# Fitting a helical minibinder to a bacterial acyl carrier protein

The starting design is a 77-residue helical minibinder that meets its target, a bacterial acyl carrier protein, mainly through helices 2 and 4.

Target sequence: MSAHTQEQIVKDLGNLLREFNGKEYSGDIGSKTLFFGDLGLVSIDAVILAETLERFYDCGFPFGQFLSEIEREGVRDIELGELAAFLHRHMIRSGVDA

Starting binder: SMEEELEKLIEEHYKVIEEVAKEFGLSEEQKYALKLAIKIALRAPANRHEDGIEVAAEKYSLEDSKEQLREHYRRLQ

Backbone model:
Amino acid sequence: MSAHTQEQIVKDLGNLLREFNGKEYSGDIGSKTLFFGDLGLVSIDAVILAETLERFYDCGFPFGQFLSEIEREGVRDIELGELAAFLHRHMIRSGVDA
Amino acid sequence: SMEEELEKLIEEHYKVIEEVAKEFGLSEEQKYALKLAIKIALRAPANRHEDGIEVAAEKYSLEDSKEQLREHYRRLQ
Repeated sequence: MSAHTQEQIVKDLGNLLREFNGKEYSGDIGSKTLFFGDLGLVSIDAVILAETLERFYDCGFPFGQFLSEIEREGVRDIELGELAAFLHRHMIRSGVDA
Repeated sequence: SMEEELEKLIEEHYKVIEEVAKEFGLSEEQKYALKLAIKIALRAPANRHEDGIEVAAEKYSLEDSKEQLREHYRRLQ
């Protein structure tokens, strides 16, 4: 079984975001959870999460490209499922178990 | 217009990001990610809603944003 499925990455994101940068979230966290609107996080939290994810997965990610894609699609909130799909794609591209 | 006011708020945050980037020696990639993140964050509540700019301005004061960035990167040094 691959070490990182998209579904497992969503679960990992939920665990990391449950208590993040001095903020605590007690609600459900899943693929449809909105980073800014649901979790109440701010822009610096997105950058801190990106840095955290690179350490957590021991892998570099082109987060600028991810954010550019969101911006091009009409500049909406970030769904955790979209972030998980991005992470998954780049872990596969980086190697077997990046 | 409301769109013009939002763009001005975004530009002001870009200036704050430039200041912090210079202070802490951030890479161009780090700066770019910060700028995209604030643009997305500020535009999300303003997604064609009448009161979006007021919501964004309340949530993202320039002084608070600057101090949050400075605190984060100070910790990483």

Binder helix 2 runs past the target's F36, S43 and the stretch from G64 to E71, where binder K39 forms a salt bridge. Helix 4 lies against target I44, I48 and E51, while binder K59 and Y60 sit beside target V42.

All structures and binding effects here are predictions, not measurements, and could be mistaken. Each variant is compared with the parent, meaning the best design up to that point.

## Helix 4 and the middle of helix 2

What does H72N do? The parent's histidine rests against target I48 and hydrogen-bonds to E51. The substitution is predicted to be harmless but no improvement, so the parent stays. Asparagine keeps both interactions, suggesting that a smaller hydrogen-bond donor can do the histidine's job.

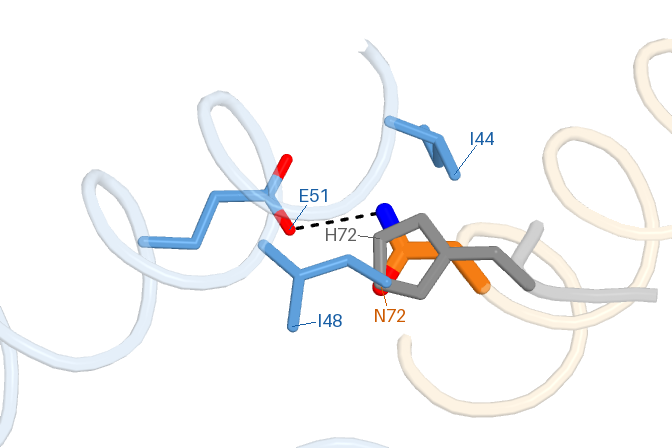
H72N beside target I44, I48 and E51, with the old side chain in gray, the new one in orange and target residues in blue. These views use one predicted model apiece and draw its polar contacts as dashes; only those that persist from model to model count as bonds in the text.

How does A41V fare? This helix 2 alanine nestles against target F36 and S43. Predicted affinity is lower, and the substitution is dropped. The variant cannot be placed on the target with confidence, so its contacts are unknown. Branched valine may be too wide for the spot, and it also suits a helix less well than alanine.

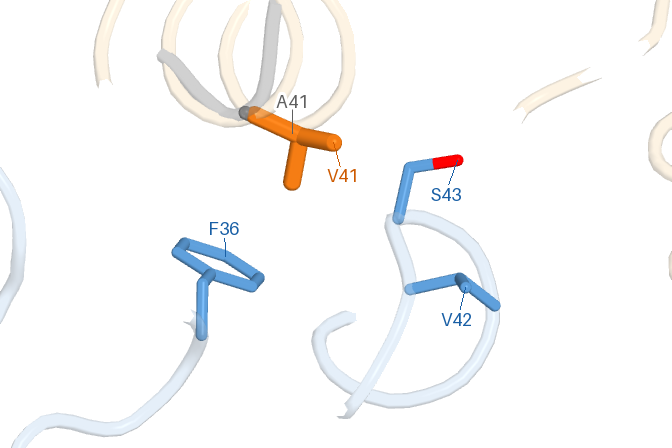
A41V with target F36, V42 and S43.

What happens with R75N, near the end of helix 4? The arginine only grazes target N21. The change is predicted to be helpful, and this variant becomes the parent. Asparagine makes no lasting contact with the target. Elsewhere, binder I40 gains target E71 and binder R43 loses target V75, but these shifts do not clearly explain the gain.

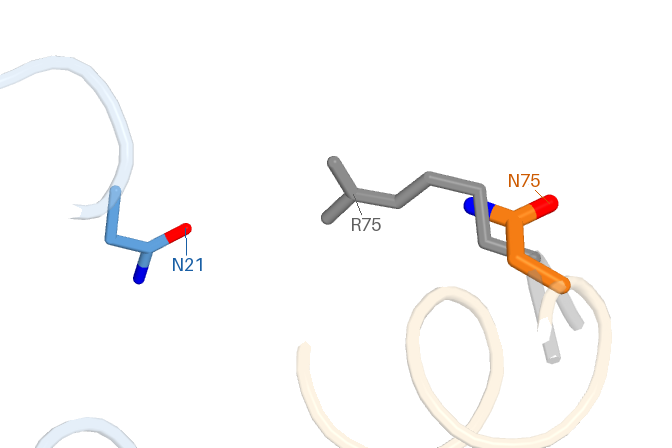
R75N near target N21.

What comes of combining I38N, P45Q and Y73K? In the parent, I38 touches target S43, P45 leans on target R76, and Y73 brushes target V47 and E51. Together they are predicted to be harmful, and none is kept. N38 still meets target S43, Q45 just reaches target F36, and K73 forms a salt bridge with target E51. Binder A41 and Q68 lose contact with target S43 and I44, respectively. No single substitution can be blamed, but a new salt bridge evidently does not guarantee a better design.

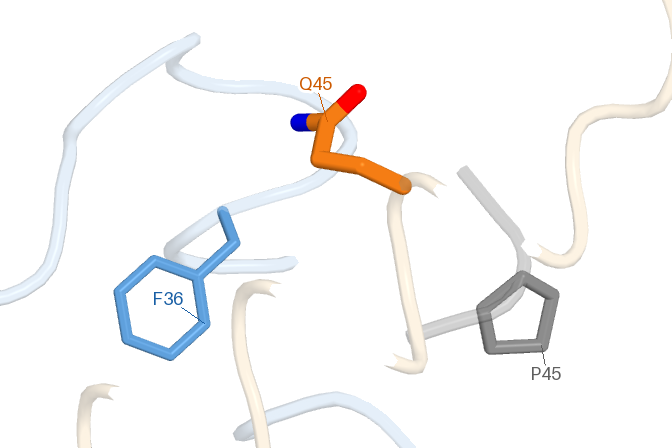
P45Q near target F36, with the old binder overlaid on the new pose.

What about A33L? The alanine sits at the edge of contact with target V47 and L67. Predicted affinity is higher with leucine, which is carried forward. The longer side chain reaches target F63, probably filling hydrophobic space that a methyl group leaves open.

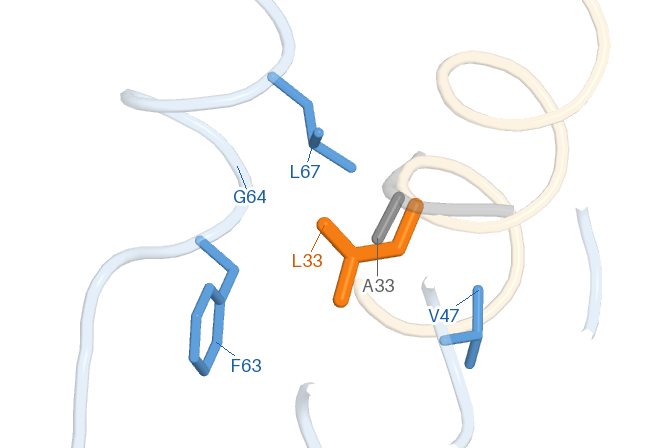
A33L among target V47, F63, G64 and L67.

How does the design respond to I38P? The isoleucine lies against target S43, midway along helix 2. This is predicted to be very harmful, and isoleucine stays. Proline still touches target S43, but binder L36 loses target E71 and binder P45 loses target R76. Proline has no backbone NH for a helical hydrogen bond, so it likely distorts the main binding helix.

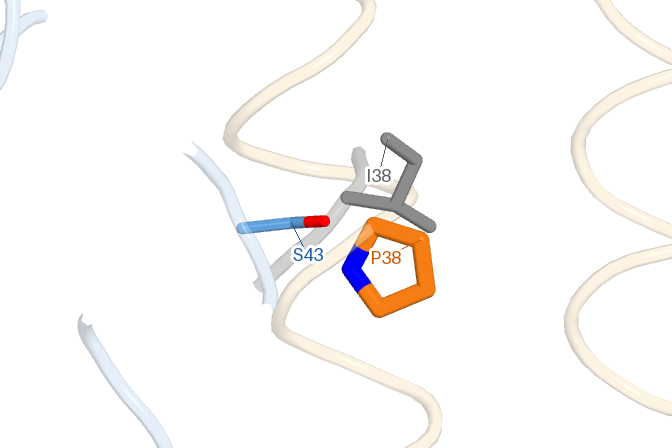
I38P next to target S43.

And Y73V, on helix 4? The tyrosine makes only glancing contact with target V47 and E51. Predicted affinity is far lower, so the parent is unchanged. Valine has no consistent target contact, binder A41 parts from target S43, and binder Y60 loses a hydrogen bond to that serine's backbone. The large ring may support the binder's own shape, which would explain why such a marginal contact matters.

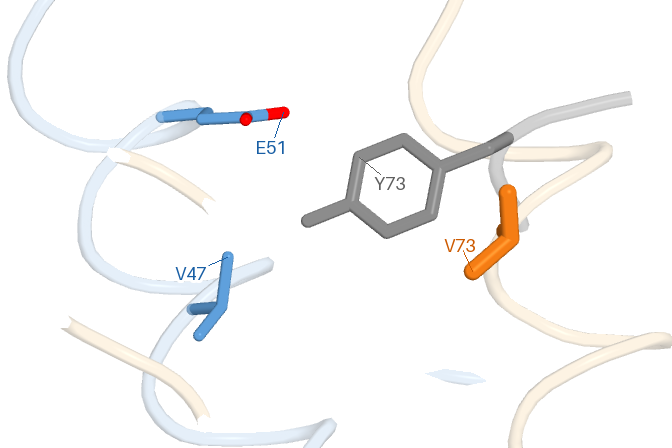
Y73V near target V47 and E51.

## Along helix 2 and its neighbors

What is the effect of Y32H? The tyrosine lies over target G64, near the start of helix 2. The swap is predicted to be harmless, with no gain to justify keeping it. Histidine gives up the glycine contact and merely skims target S68, so that contact seems dispensable.

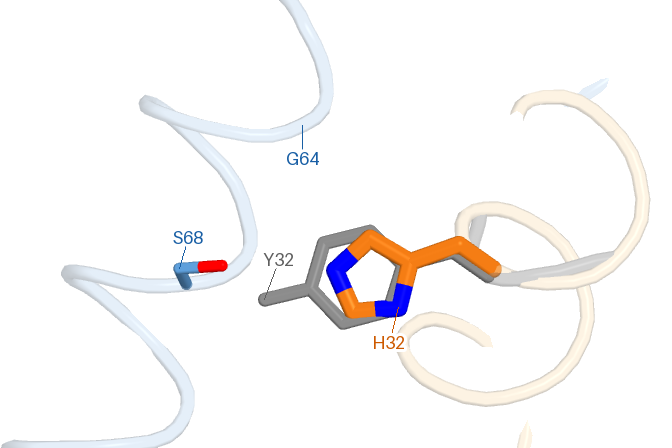
Y32H with target G64 and S68.

What if L33N, A37P and P45A arrive together? The old residues touch target F63, target S43, and target V75 and R76, respectively. The trio is predicted to be strongly harmful and is discarded. N33 only grazes target V47 and G64, P37 meets target A46 and L67, and A45 has no stable partner on the target. Losing the leucine's hydrophobic contact and putting proline inside the helix are both plausible causes, though this variant cannot separate them.

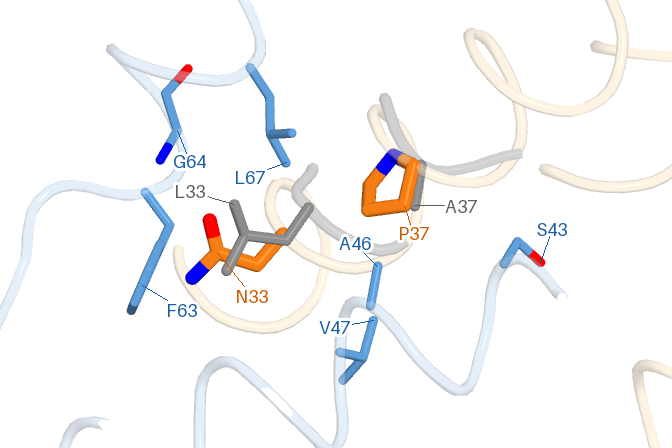
A37P and L33N among target S43, A46, V47, F63, G64 and L67.

How do L34N, R43Q and S65V perform as a set? Binder L34 rests on target V47, R43 is only just in reach of target V75, and S65, on helix 4, has no regular target contact. Predicted affinity is higher, and all three enter the parent. N34 brushes target I44 and V47, Q43 still only skims target V75, and V65 stays off the interface. The contacts offer no explanation, and the credit belongs to the set.

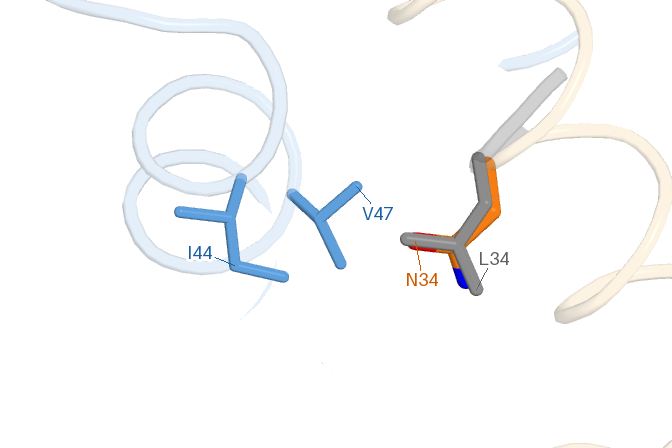
L34N beside target I44 and V47.

What does P45T bring? This proline, late in helix 2, presses against target V75 and R76. The substitution is predicted to be helpful and is kept. Threonine makes no persistent target contact, but its neighbors do: binder A44 trades target F36 for D77, binder N47 reaches target V75, and binder R48 hydrogen-bonds to the backbone of target G37. Threonine may let this end of the helix settle against the target. The glutamine and alanine tried here came with other substitutions, so it is unclear whether simply removing proline would suffice.

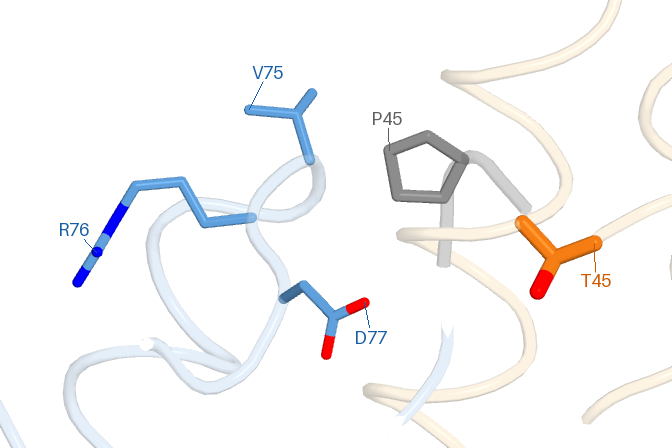
P45T near target V75, R76 and D77.

## Around target F36, S43 and E71

How does L69F compare? This helix 4 leucine contacts target I44. Predicted affinity is about the same, and leucine remains. The ring spreads across target S43, I44 and V47, but binder K59 and Y60 lose their hydrogen bonds to the backbone of target F36 and L41. The extra packing and lost bonds may cancel out.

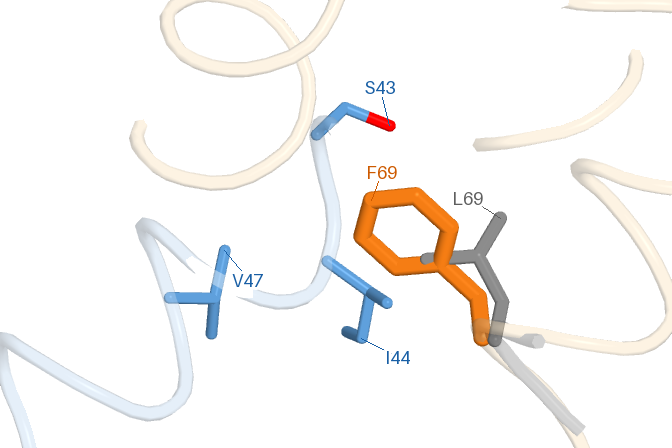
L69F with target S43, I44 and V47.

What about leucine at binder position 41, as A41L? In the current parent, the alanine touches target F36. Predicted affinity is much lower, so the variant is set aside. Leucine contacts target F36, V42 and S43, while binder L36, Q43 and N47 lose target E71, G74 and V75, respectively. The added bulk probably props helix 2 away from its other partners.

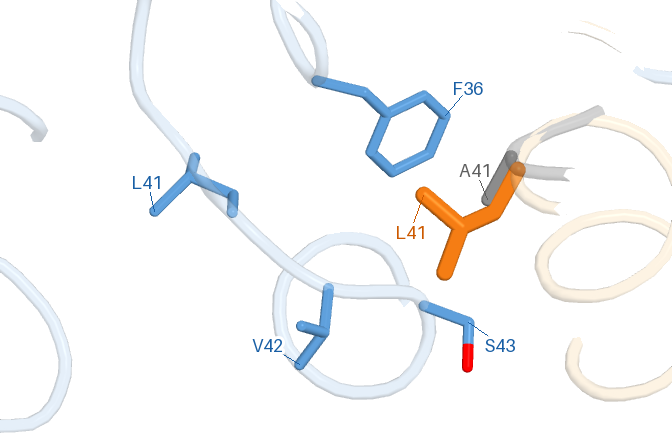
A41L among target F36, L41, V42 and S43.

What follows from Q43E? As this parent is modelled, the glutamine hydrogen-bonds to the backbone of target E71 and lies against G74. The change is predicted to be harmful, and glutamine is retained. Glutamate makes only faint contact with target E71, G74 and V75. Although similar in shape, it cannot donate a hydrogen bond to a backbone carbonyl, and its negative charge is likely unwelcome near target E71.

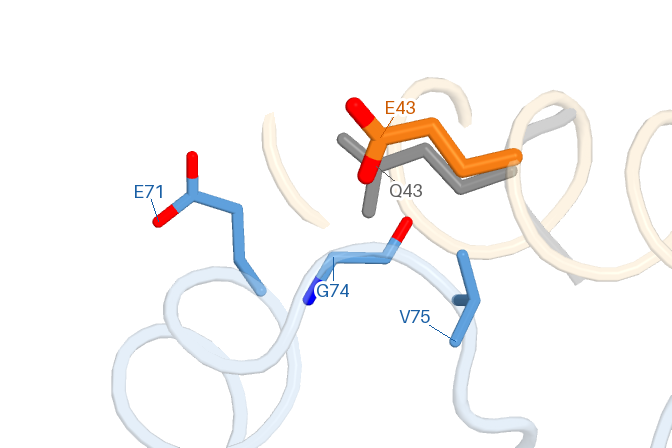
Q43E beside target E71, G74 and V75.

How does an aromatic ring do in A41F? Again the starting point is alanine against target F36. The substitution is predicted to be severely harmful and goes no further. Phenylalanine reaches target F36, V42, S43 and A46, but binder L36, A37 and I40 lose target E71, S43 and F36, respectively. Taken with valine and leucine, this suggests there is little room here for more than a methyl group.

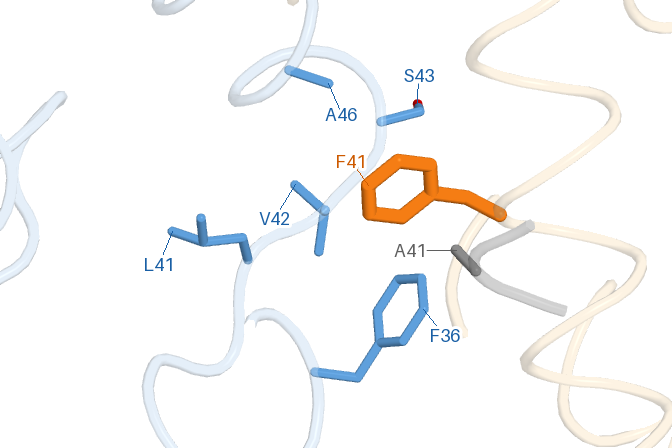
A41F among target F36, L41, V42, S43 and A46.

And A37R, one helical turn earlier? This alanine sits against target S43. Predicted affinity is far lower, and alanine stays. No reliable binding arrangement emerges, so there are no new contacts to interpret. A long, charged side chain is probably hard to accommodate where the two proteins come so close.

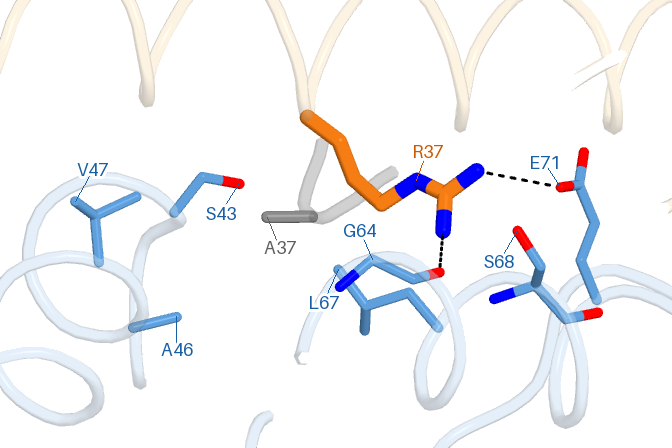
A37R with target S43, A46, V47, L67 and E71 among the surrounding residues.

## The loop and the flanks of helix 2

What does Y60K do in the loop after helix 3? The tyrosine rests on target V42 and hydrogen-bonds to the backbone of target L41. This is predicted to be very harmful, so the parent stands. Lysine keeps the V42 contact but not the hydrogen bond. Binder R48 also loses its hydrogen bond to target G37 and its salt bridge with D38. The rigid ring and its hydroxyl may anchor this side of the interface in a way that flexible lysine cannot.

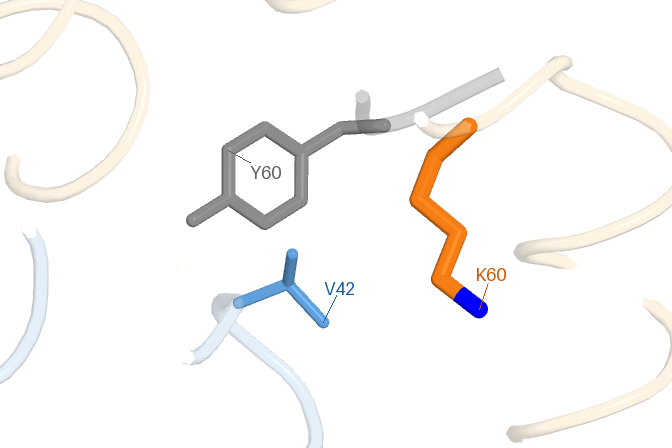
Y60K next to target V42, with the old binder overlaid on the new pose.

What is the result of Y32S, I40V and L76R together? Binder Y32 covers target G64, I40 fits among target F36, L67, I70 and E71, and L76 brushes target E51. Predicted affinity is lower, and the combination is not adopted. S32 loses regular target contact, V40 keeps target I70 and E71 but falls short of F36 and L67, and R76 forms a salt bridge with target E51. Thinner hydrophobic packing at position 40 is a plausible cause, though it is not tested alone.

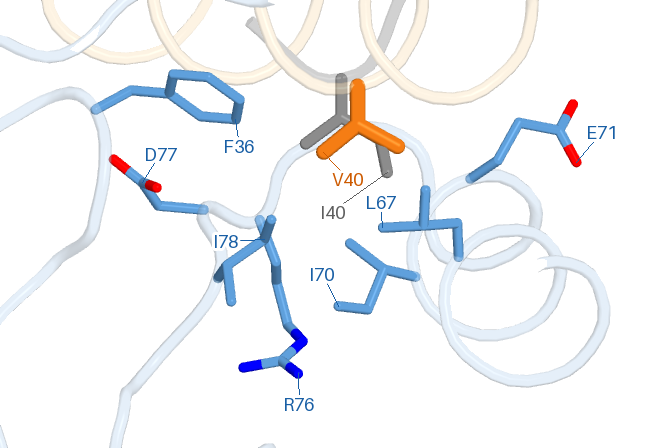
I40V with target F36, L67, I70 and E71 among the surrounding residues.

## The whole interface

The best design is the P45T variant, which also carries A33L, L34N, R43Q, S65V and R75N. Its predicted affinity is far higher than the starting design's, and its interface is modelled with confidence.

Final binder: SMEEELEKLIEEHYKVIEEVAKEFGLSEEQKYLNKLAIKIALQATANRHEDGIEVAAEKYSLEDVKEQLREHYRNLQ

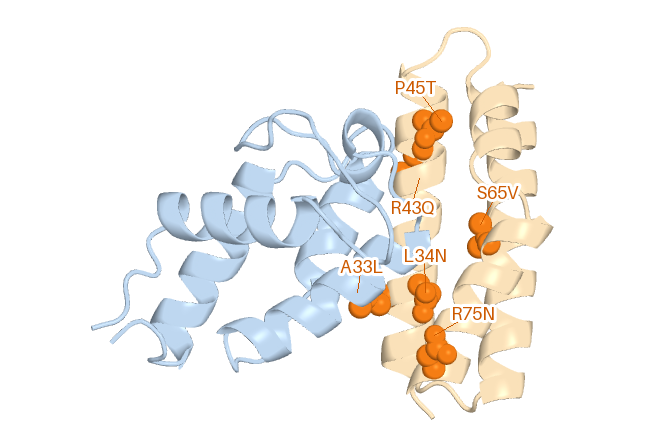
The final complex, with the target in pale blue, the binder in pale orange and side chains that differ from the start as orange spheres.

The predictions favor an unbroken helix 2 with hydrophobic side chains sized to the target. Binder L33 reaches target F63, L36 covers target G64 and L67, and I40 spans target F36, L67 and I70. Between them, binder positions 37 and 41 do best as alanine, close against target S43 and F36.

Around this core, the favored design has well-placed polar groups: binder K39 pairs with target E71, neutral Q43 bonds to that glutamate's backbone, R48 engages target G37 and D38, and Y60 holds the backbone of target L41. Threonine beats proline at binder position 45. On helix 4, position 69 accepts leucine or phenylalanine against target I44, position 72 accepts histidine or asparagine beside target E51, and position 73 prefers tyrosine to valine.

The changes to avoid, according to the predictions, are added bulk at binder positions 37 and 41, proline in the middle of helix 2, a negative charge at binder position 43, and the replacement of binder Y60 or Y73 with a side chain such as lysine or valine, respectively.